Student: The target is a SnoaL-like polyketide cyclase from Geodermatophilaceae. Its site spans several strands, a neighbouring helix and loops, and the design facing it is a 90-residue minibinder.

Target sequence: MSVEDNKRLVARAVGEVINGGDLGAVEGLFAPDIARTAREWVAPFRAAFPDVRMQTVALVGEGDSVVGHFRCSGTQTGPWMGRPATGRAFRDVREVYWFTVRGGRIVDWWGLEDNDDRRRQLRSGGAPA

Starting binder: SPFNFDEVDVKNADAVEKFLEELIDFLKKSDDLSTQEIKELVVGLQSLSDKFNIESWETDTPKVKKVRRLFDEAQQILKAKKVEQVKKLS

This is the structural model for those sequences.
Amino acid sequence: MSVEDNKRLVARAVGEVINGGDLGAVEGLFAPDIARTAREWVAPFRAAFPDVRMQTVALVGEGDSVVGHFRCSGTQTGPWMGRPATGRAFRDVREVYWFTVRGGRIVDWWGLEDNDDRRRQLRSGGAPA
Amino acid sequence: SPFNFDEVDVKNADAVEKFLEELIDFLKKSDDLSTQEIKELVVGLQSLSDKFNIESWETDTPKVKKVRRLFDEAQQILKAKKVEQVKKLS
Repeated sequence: MSVEDNKRLVARAVGEVINGGDLGAVEGLFAPDIARTAREWVAPFRAAFPDVRMQTVALVGEGDSVVGHFRCSGTQTGPWMGRPATGRAFRDVREVYWFTVRGGRIVDWWGLEDNDDRRRQLRSGGAPA
Repeated sequence: SPFNFDEVDVKNADAVEKFLEELIDFLKKSDDLSTQEIKELVVGLQSLSDKFNIESWETDTPKVKKVRRLFDEAQQILKAKKVEQVKKLS
């Protein structure tokens, strides 16, 4: 698989699963042994933020690896981080993830999210982004 | 990794502060971390950050605000190391 094929696969996972909410697409995008983990990663987030938009800022790839820089936005209409829905929105929260692609499937991912920025925007006493 | 993220008491903001200051100092002095070392630090930092967010969701004391700035600083350094590491694979 080329680096560009790997970037395209990651972009499809973001577009179809995270942004589109198509958890059935996980089977074609993630390796079989991590498909359940991928659904468990996405489903609670989408339940809290059904209008989530994770925008790809950049993808950097080499070998089996793709590192993505994303900006994420959404409105909290379900529980999140043990807190009830507030109806408040967050915008442009930075997320950076490292994906490993093998055999045309995502086999692992790990990353950092600016959860303090998301918290600051969502909490009852918070300042606007 | 010499950093044990699971043992940090997130109810003790001074302990979290000290842990993050030591982590940041380590990161600034480290040029050659392996991919596995970077992954372990990223996963641990994200887990600790999540626990601290749950514990301190509504808290805005000066100490807690400083701790949040330290989390942001550590995250930025690790994000840069992730990008640098991918480029080294070329």

Tutor: Every effect on binding we discuss, like every structure, is computed rather than measured.

Student: Is binding preserved in the S56D candidate?

Tutor: No, predicted binding is greatly reduced. Binder S56, in helix 2, only grazes target R119. Aspartate might seem suited to that neighbour, but the candidate has no reliable pose, and the contacts don't explain why.

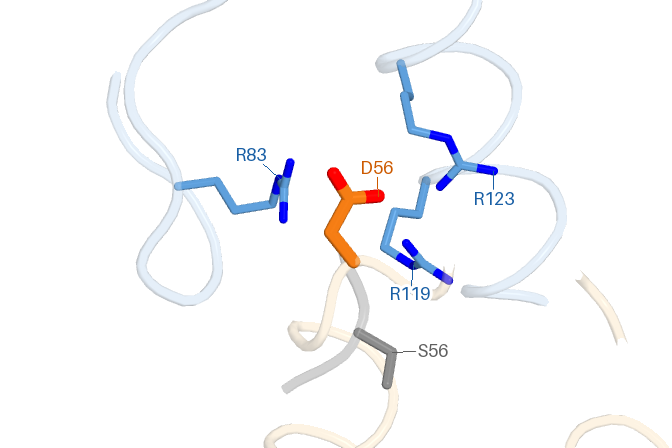
S56D near target R83, R119 and R123, with the old side chain gray, the new one orange and target residues blue. Here and below, any dashes link polar atoms that lie close in one sampled model; only those that persist from model to model count as bonds in the text.

Student: Does K39S leave affinity intact?

Tutor: No, computed affinity drops sharply, with no dependable pose. Binder K39, in helix 2, forms a salt bridge with target D108 and lies against W110. Serine probably lacks both the charge and the reach.

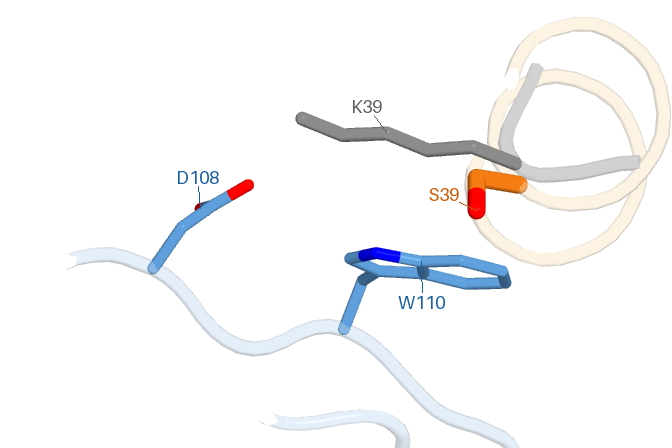
K39S overlaid on the earlier pose, beside target D108 and W110.

Student: Is E58K stronger or weaker than the best design so far?

Tutor: Much weaker in the prediction, and its placement is uncertain. The binder's loop residue E58 hydrogen-bonds to target S124. Lysine may be repelled by the target's adjacent R123.

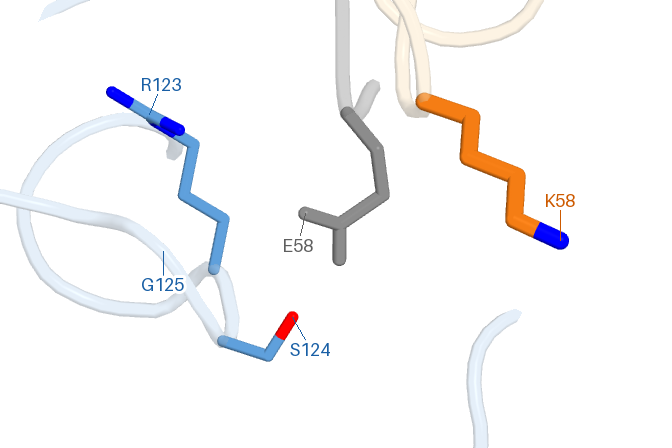
E58K overlaid on the earlier pose, with target R123, S124 and G125.

Student: Is binding preserved with K39R and R68V together?

Tutor: No, it is predicted to fall, and no clear pose emerges. Arginine keeps the charge at binder position 39 but changes the shape, while valine in helix 3 cannot keep R68's salt bridge to target D116. Either could be responsible.

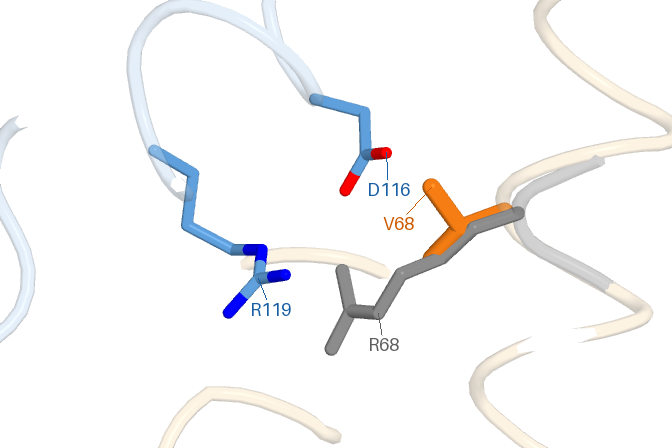
R68V overlaid on the earlier pose, near target D116 and R119.

Student: Does N53I leave affinity intact?

Tutor: Predicted affinity actually rises greatly, making this the best design so far. Binder N53, in helix 2, hydrogen-bonds to the backbone of target N115 and touches R119. Isoleucine gives up that bond but contacts target M81, N115, D116 and R119, suggesting that nonpolar packing is worth more here. Binder E58 also gains a salt bridge to target R83. N53I carries forward.

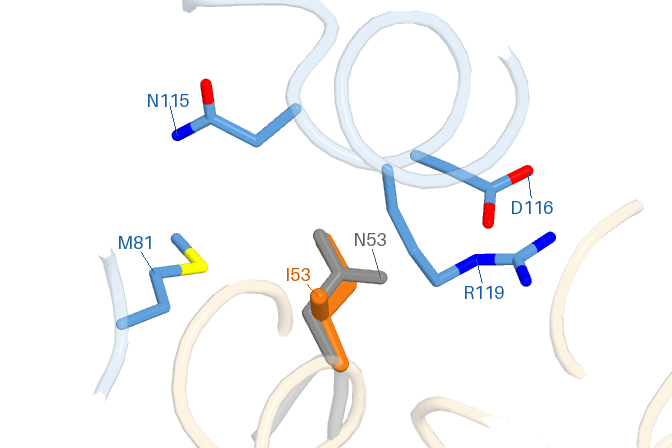
N53I among target M81, N115, D116 and R119.

Student: Is K39Y with S90R stronger or weaker than that design?

Tutor: Far weaker, as modelled. The binder's terminal R90 gains a salt bridge to target E62, but Y39 loses the one to target D108 while still touching W110. Some contacts with target W98 and V96 also vanish, so the cause isn't isolated.

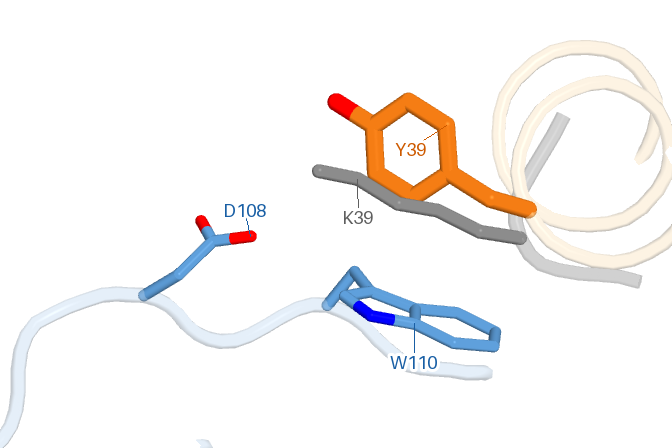
K39Y beside target D108 and W110.

Student: Does binding survive W57I?

Tutor: Predicted binding falls steeply, leaving no trustworthy pose. The binder's loop residue W57 nestles against target W80, M81, R83, R119 and R123. Isoleucine probably cannot replace a broad ring that suits both nonpolar and arginine side chains.

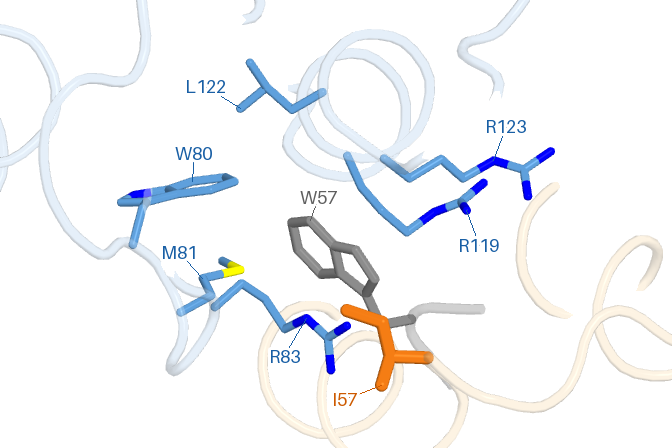
W57I overlaid on the earlier pose, among target W80, M81, R83, R119 and R123.

Student: Is affinity intact after E58D and R68P?

Tutor: No, computed affinity drops a long way. Binder D58 keeps the salt bridge to target R83 but not to R123. Binder P68 touches target D116 without the former salt bridge, and proline may also distort helix 3.

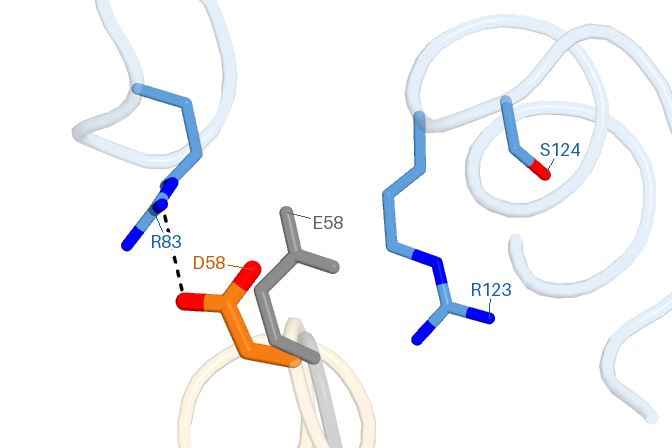
E58D with target R83, R123 and S124.

Student: Do Q75M and K79A make a stronger or weaker binder?

Tutor: Neither: it is predicted about on par with the best design so far, and isn't kept. In helix 3, binder M75 touches target L112 as glutamine does, while A79 retains target V96 but loses L112. Both positions seem to allow some variation.

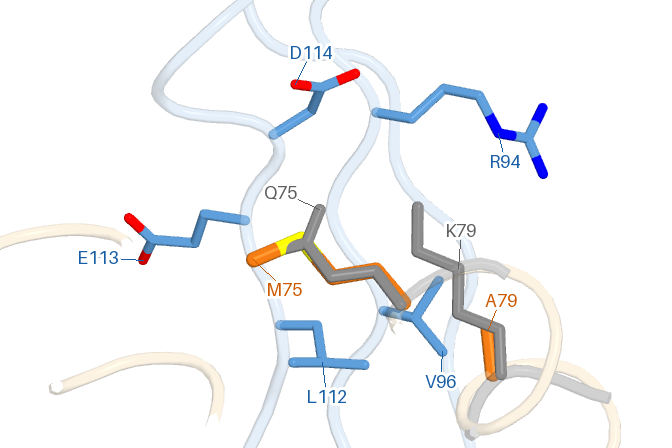
K79A and Q75M near target R94, V96 and L112.

Student: Is binding preserved with W57Y and Q75N?

Tutor: No, modelled binding is much reduced. The pose shifts, and neither new side chain holds a steady contact. Losing tryptophan's broad packing would fit the W57I result, though Q75N, which loses target L112, may contribute.

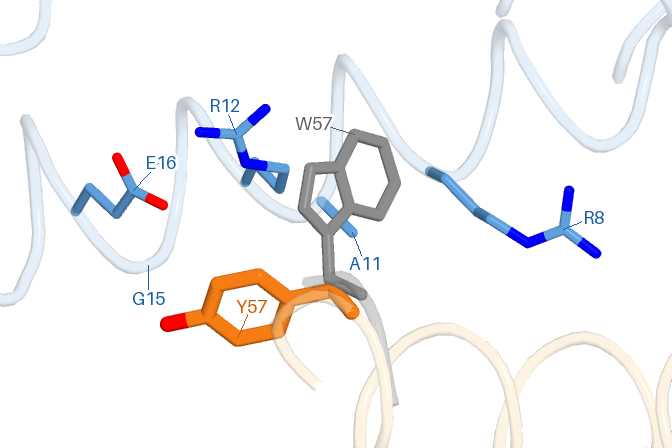
W57Y with the old binder overlaid on the new pose, near target R8, A11, R12, G15 and E16.

Student: Do I53E and E58G leave affinity intact?

Tutor: No, expected affinity plunges, and the pose is unresolved. Binder E53 would put negative charge near target D116, while G58 cannot form salt bridges with target R83 and R123. Both plausibly hurt.

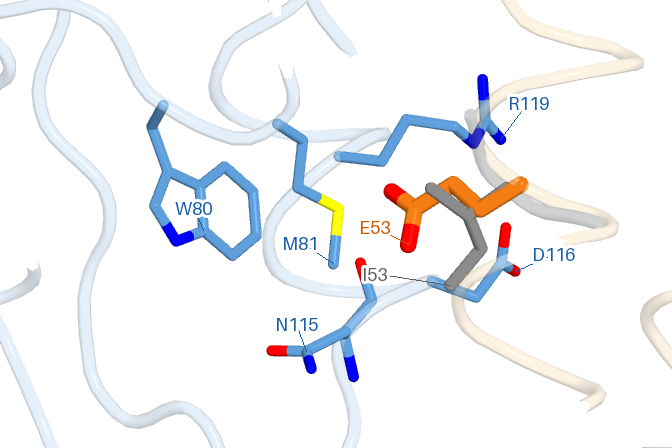
I53E overlaid on the earlier pose, among target M81, N115, D116 and R119.

Student: Is I53N with I54Q stronger or weaker?

Tutor: Much weaker by prediction, with no settled placement. Both binder isoleucines touch target M81, and both become polar. Undoing N53I could suffice, so the share due to I54Q is unknown.

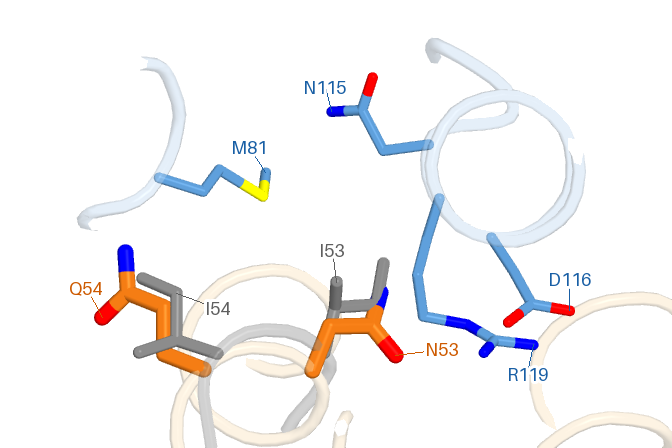
I53N and I54Q overlaid on the earlier pose, with target M81, N115, D116 and R119.

Student: Is binding preserved in the E58Y candidate?

Tutor: No, predicted binding is reduced. Tyrosine rests against target R123 but forfeits the salt bridges to it and R83. New backbone hydrogen bonds from binder I54 and W57 apparently don't compensate.

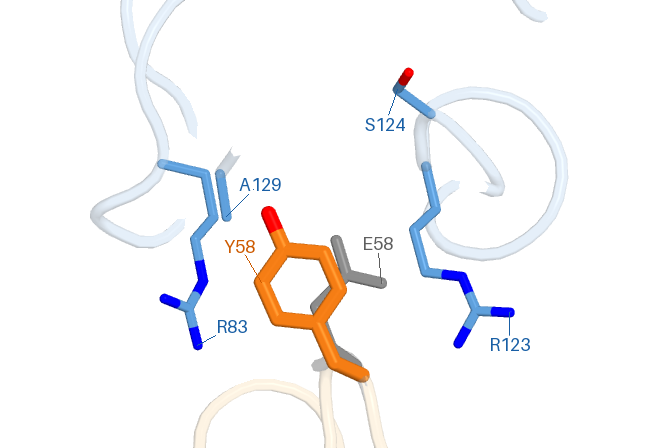
E58Y near target R83, R123 and S124.

Student: Does T35V leave affinity intact?

Tutor: Yes, computed affinity is about the same, and T35 stays. Either side chain in binder helix 2 contacts target W98, so threonine's hydroxyl seems dispensable.

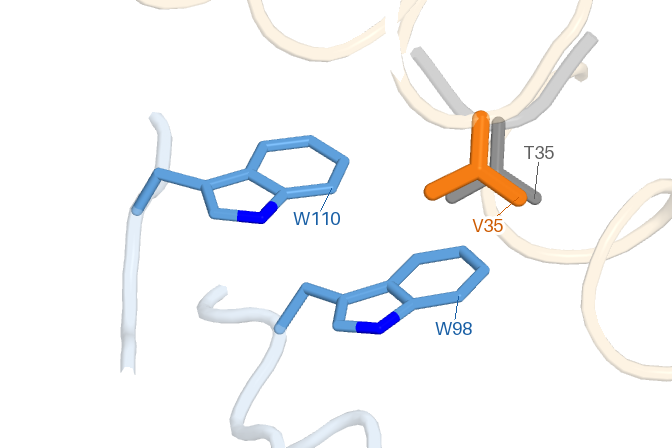
T35V beside target W98 and W110.

Student: Is K39L with K79R stronger or weaker than the best design so far?

Tutor: Far weaker in the model, without a reliable pose. Leucine cannot form the salt bridge to target D108, which fits the other losses at binder position 39. Arginine might also disturb K79's packing against target V96 and L112.

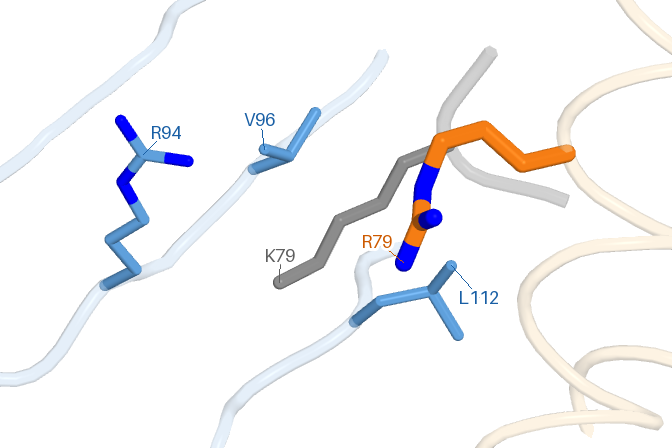
K79R with target R94, V96 and L112.

Student: Is binding maintained with D60P?

Tutor: No, it is predicted to fall heavily, and the pose is uncertain. The binder's loop residue D60 pairs with target R123. Proline removes that charge and may also bend the loop unfavorably.

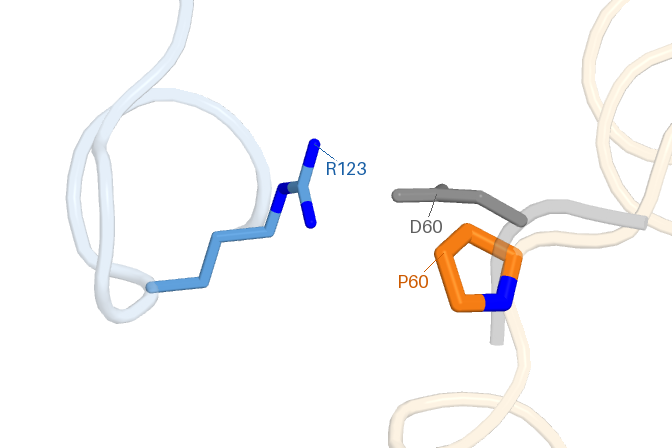
D60P overlaid on the earlier pose, beside target R123.

Student: Does affinity stay intact with I53T?

Tutor: No, modelled affinity drops sharply, with no convincing pose. Threonine branches like isoleucine but is smaller and polar, so it probably fills the space by target M81 and R119 poorly.

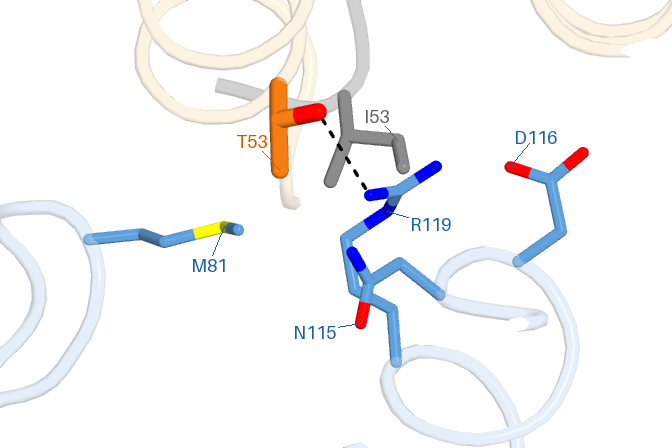
I53T among target M81, N115, D116 and R119.

Student: Is E58D with K82M stronger or weaker?

Tutor: Stronger in the prediction, and both replacements are kept. Here binder D58 holds the salt bridges to both target R83 and R123. In helix 3, M82 loses lysine's hydrogen bond to the target V96 backbone but lies against V96, Y97, W98 and W110. Methionine plausibly suits that largely aromatic surface, though neither replacement is tested alone.

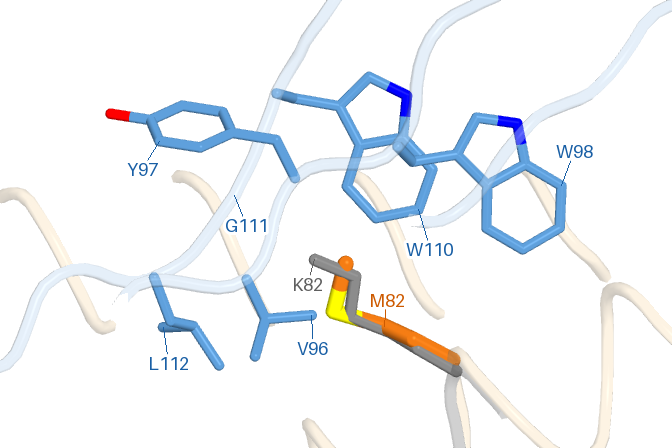
K82M against target V96, Y97, W98 and W110.

Student: Which design comes out best overall?

Tutor: The one carrying N53I, E58D and K82M, predicted to bind far better than the start.

Its sequence: SPFNFDEVDVKNADAVEKFLEELIDFLKKSDDLSTQEIKELVVGLQSLSDKFIIESWDTDTPKVKKVRRLFDEAQQILKAKMVEQVKKLS

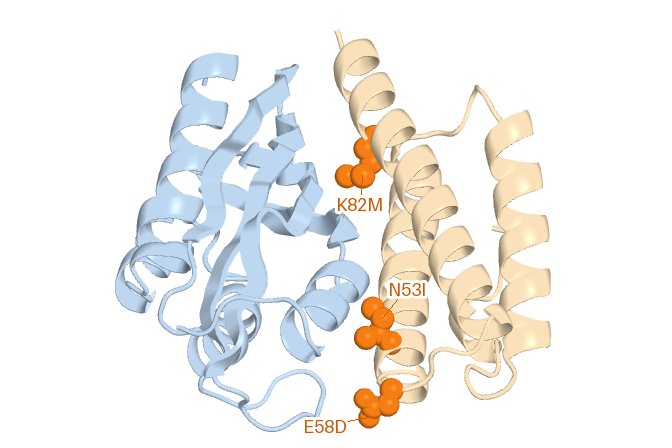
The final complex, with the target pale blue, the binder pale orange and side chains that differ from the start as orange spheres.

Student: So what does this target want from a binder?

Tutor: Around the target's M81 and arginines, the predictions favor isoleucine at binder position 53, tryptophan at 57, and acidic residues at 58, facing target R83 and R123, and at 60, facing R123. Along the strands, they favor binder K39 against target D108 and W110 and, less certainly, methionine at 82. Binder positions 35, 75 and 79 tolerate some change.

They argue against polar residues at binder position 53, smaller ones at 57, aspartate at 56, and removing the charge at 39, 58 or 60. Binder R68, opposite target D116, also seems worth keeping, though that evidence comes only from paired replacements.